Nanobody design against a BlaI/MecI/CopY family transcriptional regulator

The starting design was a 118-residue nanobody (VHH) set against a largely helical surface of a BlaI/MecI/CopY family transcriptional regulator from unclassified Lachnospiraceae. All structures came from models, and all binding outcomes were predicted from them rather than measured.

Target sequence, possibly a single domain: MEHEKLFEGEYRFMQVIWENAPVNSGRLVELCDKAFGWKKSTTYTMIKKMTEKGYIENNNATISVLIGRDQAEKEATVDFVDKTFGGSFFDMFAAFYGGKKISEEEALELKKLIDEYKEK

Starting design: QVQLVESGGGLVQAGGSLRLSCVVSGSISYIYAAGWYRQAPGKQRELVAAIPGPSITLYVDSVKGRFTISKDNAKKTVYLQMNSLKPEDTADYFCNLYVDSGGIRQVWGQGTQVTVSS

Co-folded model of the target and the binder:
Amino acid sequence: MEHEKLFEGEYRFMQVIWENAPVNSGRLVELCDKAFGWKKSTTYTMIKKMTEKGYIENNNATISVLIGRDQAEKEATVDFVDKTFGGSFFDMFAAFYGGKKISEEEALELKKLIDEYKEK
Amino acid sequence: QVQLVESGGGLVQAGGSLRLSCVVSGSISYIYAAGWYRQAPGKQRELVAAIPGPSITLYVDSVKGRFTISKDNAKKTVYLQMNSLKPEDTADYFCNLYVDSGGIRQVWGQGTQVTVSS
């Protein structure tokens, strides 16, 4: 396991970082105050937390990204499937079709999508 | 509470375009998955397009090449761009999202009517 997954407030925080990094920690404080109304201390606590979780690094108050948005979003999708569909990507995709019979062509496309989630 | 507000429907001539929007109201941190569905008079609701995850889209055959689904987490909005509209696209269109709002929640919109005249 390379890192813990992001929780709701942590994900919101990382959105700001992904849009602005590399970014000075003082500037990040300003951005989080504007976006969320966070106090300076809250933002610094979150910087420390995301550094410990391996999502970012802080070098002389410069914040840079270690885990990109695409990687984190893939992991969020896996967690979503685990919690909502019991880990079954097929059940997740089938839910979108609402019980409609899936054609052979649709089944092949779903297999490709499932393989992409599992490989990436 | 989390609600979805759909807009962009209306009357359009065949061959025309519409862009549907589905805006999340309330506090969310992420849209996990999204779908647009439609229901024509006397028919069951059917899938039109979906985003099951990042960089992955699904379209039913009847709309491939004409419709485009997209998601903007920063704006908490999901779109359906509908081009080359046909009378058979006439329906009520509904968005359905799975969002992170203190946990995973599935939310439906109330629908927006699309009418395509010949």

Numbering runs sequentially along each chain, without an antibody scheme. The binder's CDR1 lay against target E8, Y11, A76 and F80, and CDR3 against F80, K83 and F85. CDR2 reached from target E73 to a hydrophobic patch including F93, F96, Y97 and L113, while framework Y37 hydrogen-bonded to the F96 backbone. Each candidate was compared with the reference, the best design up to that point.

Candidate 1. With S27→D and P52→F, the binder was expected to bind more tightly, and it became the reference. In CDR2, P52 had rested on target F93 and F96. Phenylalanine kept both and added M92, plausibly filling the hydrophobic patch better. In CDR1, D27 put a negative charge near target E8, which serine had only grazed, so F52 seemed the likelier contributor. Framework K71 and N73 also gained polar bonds to target E73.

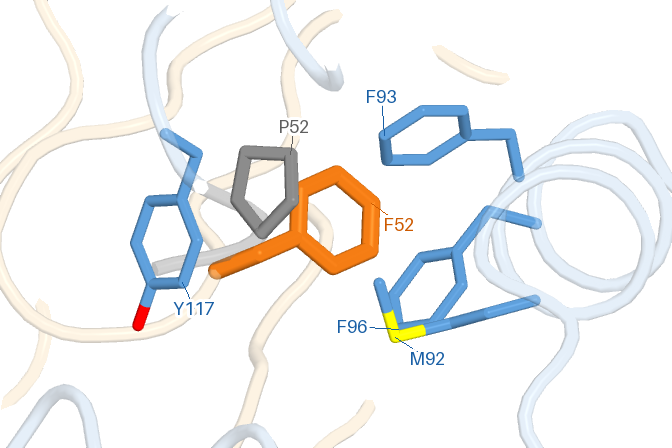
P52→F beside target M92, F93, F96 and Y117, with the old side chain gray, the new one orange and target residues blue. Only one of the repeated predictions is pictured each time, with dashes for its possible hydrogen bonds; the text follows the consensus of the predictions, so the two can differ.

Candidate 2. The Y32→W, G35→A, G53→T mutant was predicted to bind far less avidly than the reference and was dropped. Y32 in CDR1 had lain against target A76 and F80, while G35 had brushed F96 and G53 had skirted E73, T77 and Y117. All three changes added bulk, so crowding was possible, but the model found no reliable binding position in which to check.

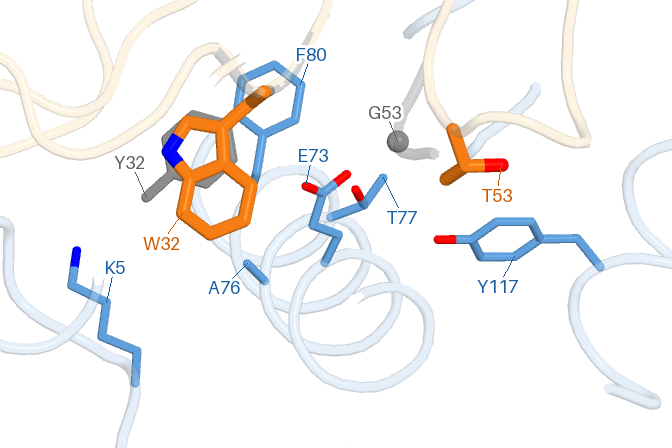
Y32→W and G53→T overlaid on the reference's pose, near target E73, A76, T77, F80 and Y117.

Candidate 3. With Y30→L and G35→M in place, predicted binding rose, and both were carried forward. In CDR1, Y30 had contacted target L6, Y11 and A76 and hydrogen-bonded to the L6 backbone. Leucine gave up that bond and settled against Y11 and E73. Methionine supplied a flexible, nonpolar side chain against target F96, where glycine had offered almost nothing. Binder L47 and I56 also regained contacts with F96 and L113, respectively, so better packing may have outweighed the lost bond.

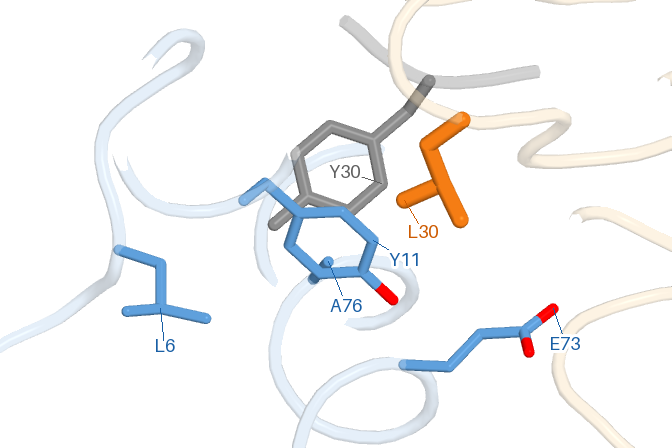
Y30→L with target L6, Y11, E73 and A76.

Candidate 4. The variant with S29→T and I56→G was modelled as a stronger binder and became the reference. Threonine's extra methyl suited a place beside an aromatic ring, and this CDR1 position now touched target E8 and Y11 instead of E8 and R12. In CDR2, glycine surrendered isoleucine's contacts with L113 and Y117. Binder F52 and L58 took up L113, however, suggesting that neighbours could cover for the missing side chain. Framework D61 gained a hydrogen bond to target S103.

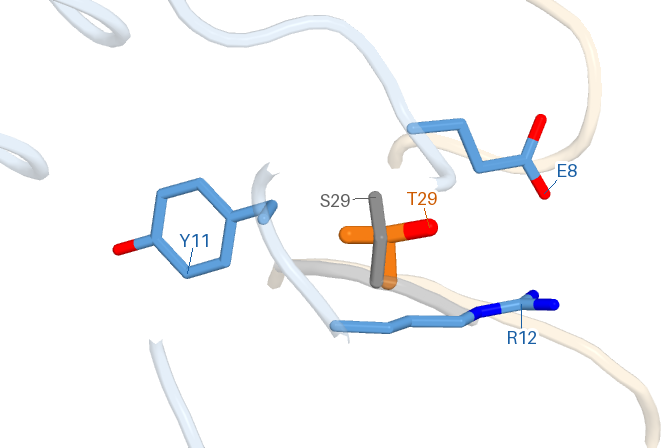
S29→T with target E8, Y11 and R12.

Candidate 5. As a result of T29→P, Y98→W and D100→M, predicted affinity increased, and all three joined the reference. P29 kept target E8 and Y11, added R12 and formed a backbone hydrogen bond to Q15. In CDR3, the larger W98 ring added T84 to tyrosine's contacts with F80 and F85. D100 had made no lasting contact, whereas uncharged methionine lay against the acidic E8 and aromatic Y11. Binder D27 left E8 and bonded to R12 through its backbone. Any of the three changes could have contributed.

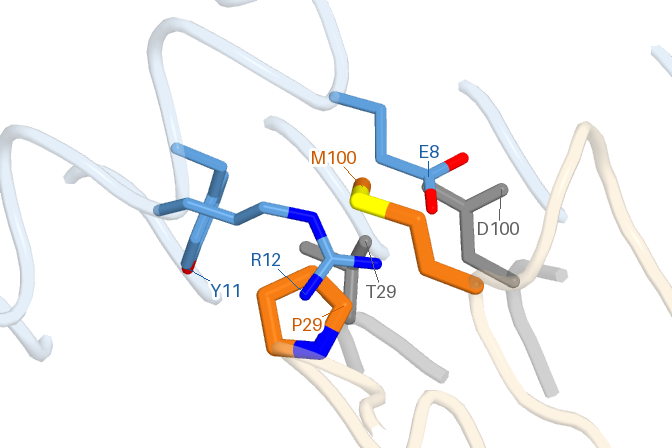
T29→P and D100→M with target E8, Y11 and R12.

Candidate 6. With M35→A and W98→N, the binder was expected to bind much less tightly, and it was set aside. No dependable pose emerged. Alanine shortened the side chain that had met target F96, and asparagine replaced the ring against F80, T84 and F85 with a small amide. Losing nonpolar surface at both sites was a plausible cause, though earlier references had managed with glycine at 35.

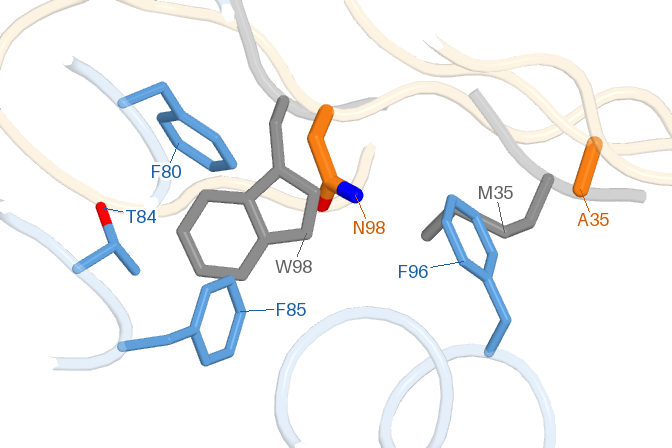
W98→N and M35→A with target F80, T84, F85 and F96.

Candidate 7. The L30→Y, M35→W, T57→I mutant was predicted to bind far less avidly, so the reference stood. Y30 added target A76 to leucine's contacts, W35 added M92 alongside F96, and CDR2 position 57 only grazed L113 with either side chain. Binder W98 lost F85. The larger rings may have disturbed the fit, but the contacts did not explain so large a drop.

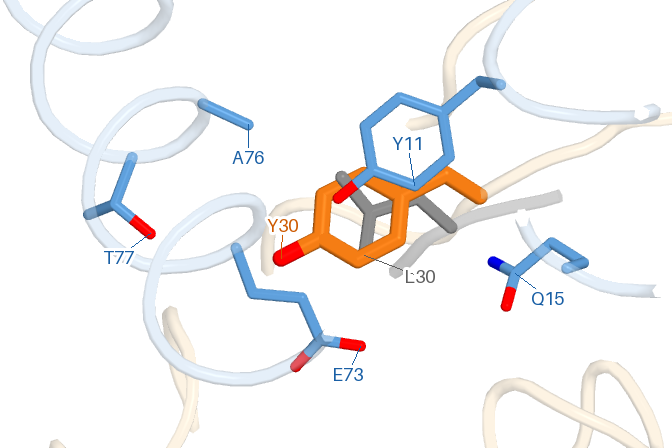
L30→Y with target Y11, Q15, E73, A76 and T77.

Candidate 8. With Y32→W and S101→R in place, computed binding fell sharply, and neither was kept. W32 retained target A76 and F80 and added T77. In CDR3, S101 had brushed E8, but arginine found no stable partner despite the complementary charge. Binder W98 gained A95 and F96, while A33 lost F80 and L58 lost F93. Tryptophan at 32 had now appeared in two poor candidates, suggesting that it was too bulky, although it was never tested alone.

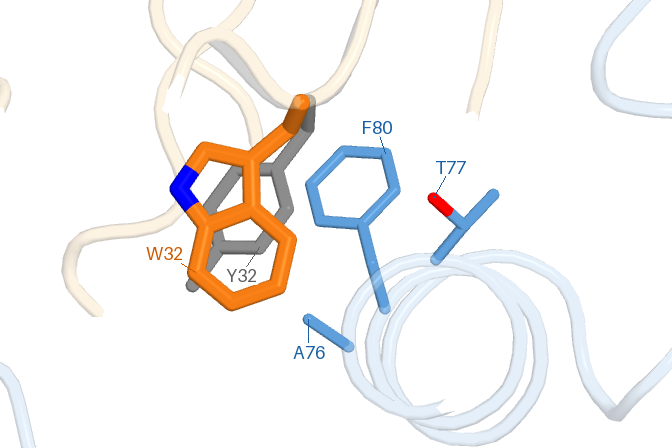
Y32→W with target A76, T77 and F80.

Candidate 9. The variant with D27→S, F52→I and M100→D was modelled as a weaker binder and was discarded. S27 still hydrogen-bonded to target R12 but could not keep the salt bridge that D27 made in the reference. I52 held M92, F93 and Y117, trading F89 and L113 for F96 and a backbone bond to Y117. D100 lost methionine's contacts with E8 and Y11, as might be expected of an acid near a glutamate. The decline could not be assigned to one change.

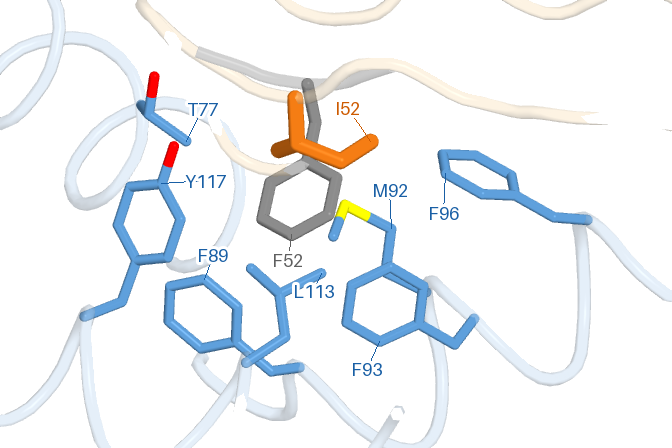
F52→I with target F89, M92, F93, F96, L113 and Y117.

Candidate 10. As a result of G102→L and I104→D, both in CDR3, predicted affinity decreased, and the reference was retained. Glycine's backbone hydrogen bond to target E8 disappeared, perhaps because leucine restricted the loop's shape. I104 had packed against F80 and K83, whereas aspartate left the ring and made no salt bridge with the lysine. This site appeared to favor nonpolar contact over an opposite charge.

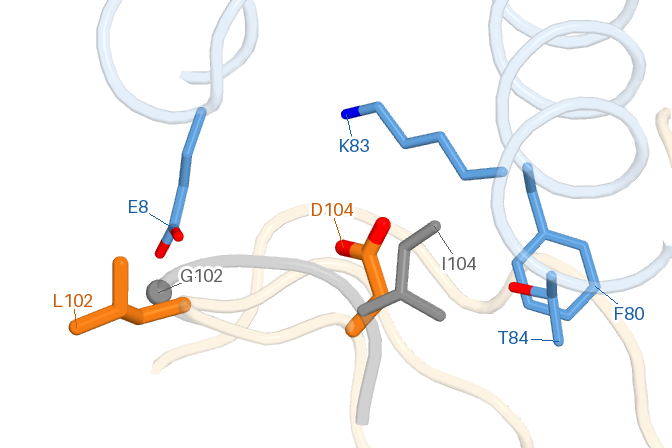
I104→D and G102→L with target E8, F80, K83 and T84.

Candidate 11. With L30→Y and G103→A, the binder was expected to bind less tightly, and it went no further. Tyrosine again added target A76, this time with a hydrogen bond to the E73 backbone. In CDR3, A103 lost glycine's faint contact with E8. Elsewhere, binder M100 lost Y11, F52 lost F89, and A33 shifted from F80 to F96. Leucine had been on the better side of all three comparisons with tyrosine, suggesting an easier fit, though other changes always came with it.

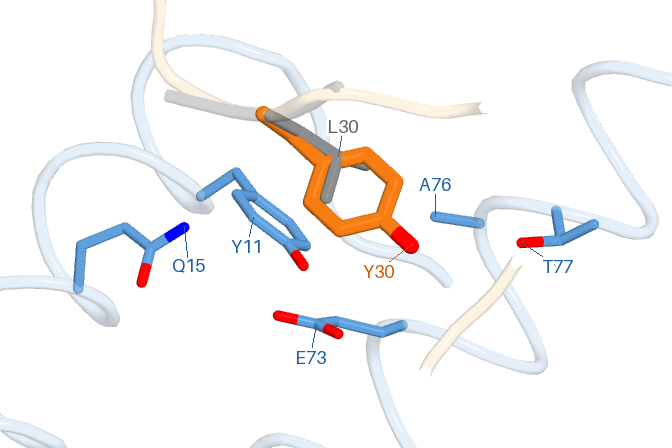
L30→Y with target Y11, Q15, E73, A76 and T77.

Candidate 12. The I28→M, Y32→D, T57→I mutant was predicted to bind far less avidly than the reference and was rejected. The model could not place it with confidence. Binder I28 and T57 had only skimmed target R12 and L113, respectively. Y32→D was therefore the main suspect, since it replaced a ring with a charge against nonpolar A76 and F80, although I57 had also featured in candidate 7.

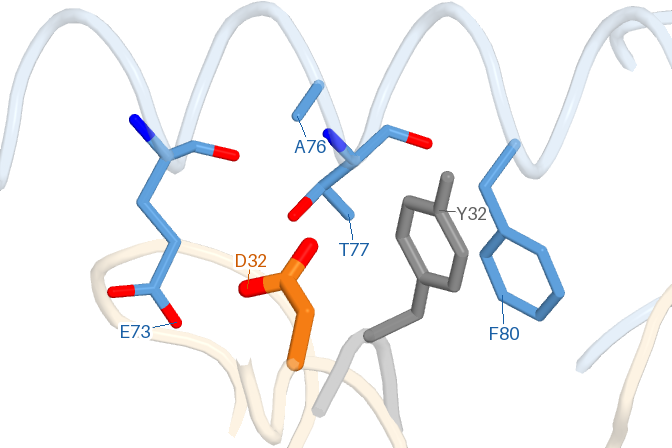
Y32→D overlaid on the reference's pose, with target E73, A76, T77 and F80.

Candidate 13. With P54→G and W98→Y in place, predicted binding stayed about level, and the reference was unchanged. Glycine gave up most of proline's contact with target D70, E73 and K74. Y98 kept F80 and exchanged T84 and F85 for F96. New contacts from binder Y32 and F52 to T77 may have compensated. Either aromatic residue seemed workable at 98.

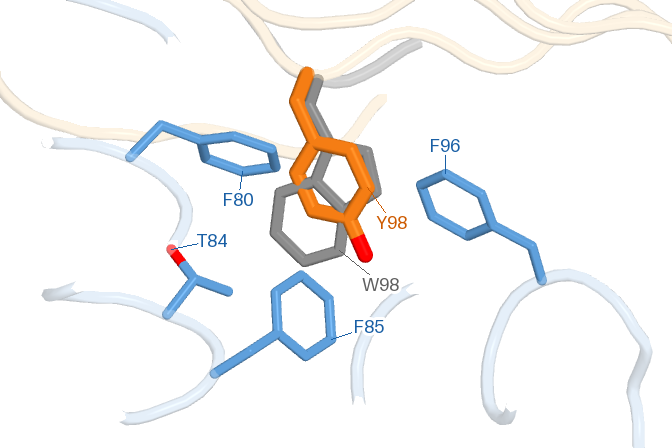
W98→Y with target F80, T84, F85 and F96.

Candidate 14. The variant with G56→S and I104→N was modelled as a weaker binder and was not adopted. S56 made only a glancing contact with target Y117. N104 stayed on F80 but lost K83, and binder A33 again moved from F80 to F96. Together with candidate 10, this suggested that a polar side chain at 104 was a poor substitute for isoleucine, even when uncharged.

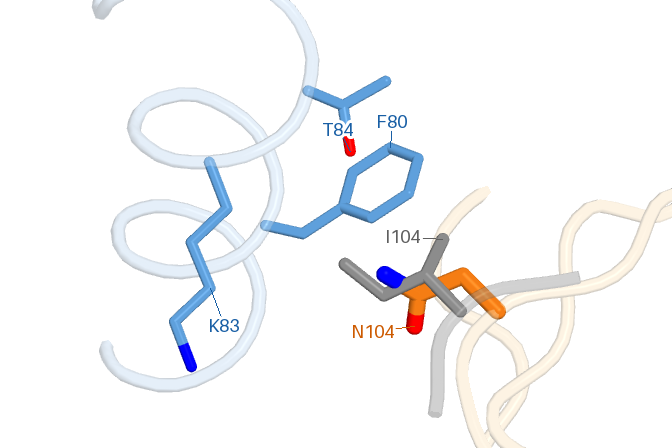
I104→N with target F80, K83 and T84.

Candidate 15. As a result of I28→P and L58→D, predicted affinity decreased steeply, and both were dropped. Position 28 remained at the fringe of target R12. In CDR2, L58 had nestled against F93, Y97 and L110, and aspartate held none of them. A charge facing this hydrophobic patch was the likelier cause, though proline could also have altered the CDR1 backbone.

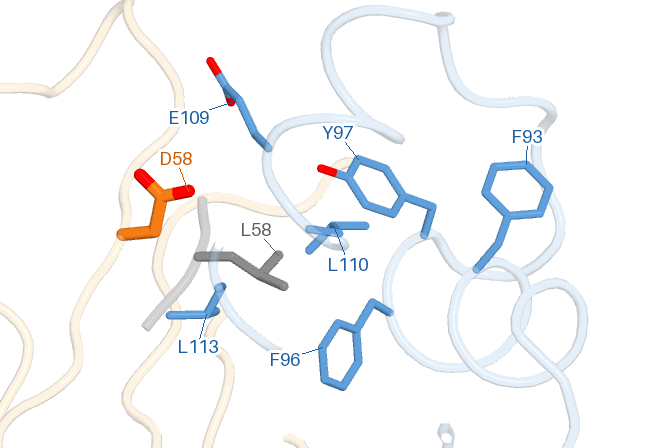
L58→D with target F93, F96, Y97, E109, L110 and L113.

Candidate 16. With F52→W and G103→E, the binder was expected to bind about as tightly, so the reference stayed. W52 kept target M92, F93 and Y117 and traded F89 and L113 for F96, suggesting room for a larger ring without an evident benefit. E103 made no lasting contact where glycine had grazed E8. Framework D61 lost its backbone bond and packing with target E106.

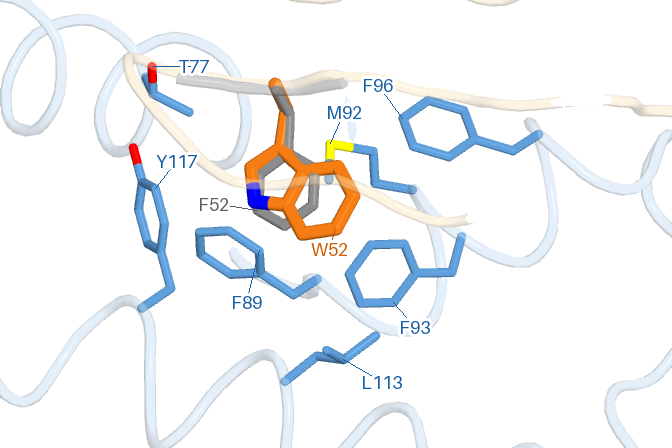
F52→W with target F89, M92, F93, F96, L113 and Y117.

Candidate 5 was the best design overall, with a confidently modelled interface and far stronger predicted binding than the start. It carried S27→D, S29→P, Y30→L, G35→M, P52→F, I56→G, Y98→W and D100→M.

Final design: QVQLVESGGGLVQAGGSLRLSCVVSGDIPLIYAAMWYRQAPGKQRELVAAIFGPSGTLYVDSVKGRFTISKDNAKKTVYLQMNSLKPEDTADYFCNLWVMSGGIRQVWGQGTQVTVSS

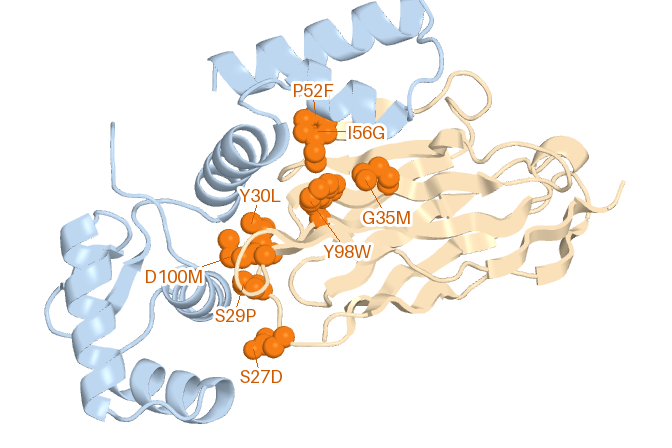
The final complex, with the target pale blue, the binder pale orange and side chains that differ from the start as orange spheres.

The predictions favored nonpolar coverage of the target's aromatic surfaces, although changes always came in groups and individual preferences remain inferences. Around target F93, F96 and Y97, they favored an aromatic residue at binder position 52, leucine at 58 and methionine at 35, with no side chain needed at 56. Around target F80, they favored tyrosine at 32, tryptophan or tyrosine at 98, and isoleucine at 104. Along target E8, Y11 and R12, the preferred binder residues were P29, L30 and M100, with D27 pairing with R12 and G102 offering its backbone to E8. Framework Y37, K64 and K71 supplied polar links to the target's F96 backbone, E105 and E73, respectively.

The predictions argued against aspartate at binder positions 32, 58, 100 and 104, asparagine at 98 or 104, and extra bulk at 30, 32 or 35. A larger side chain often touched more of the target without improving predicted binding, particularly when its neighbours lost contacts of their own.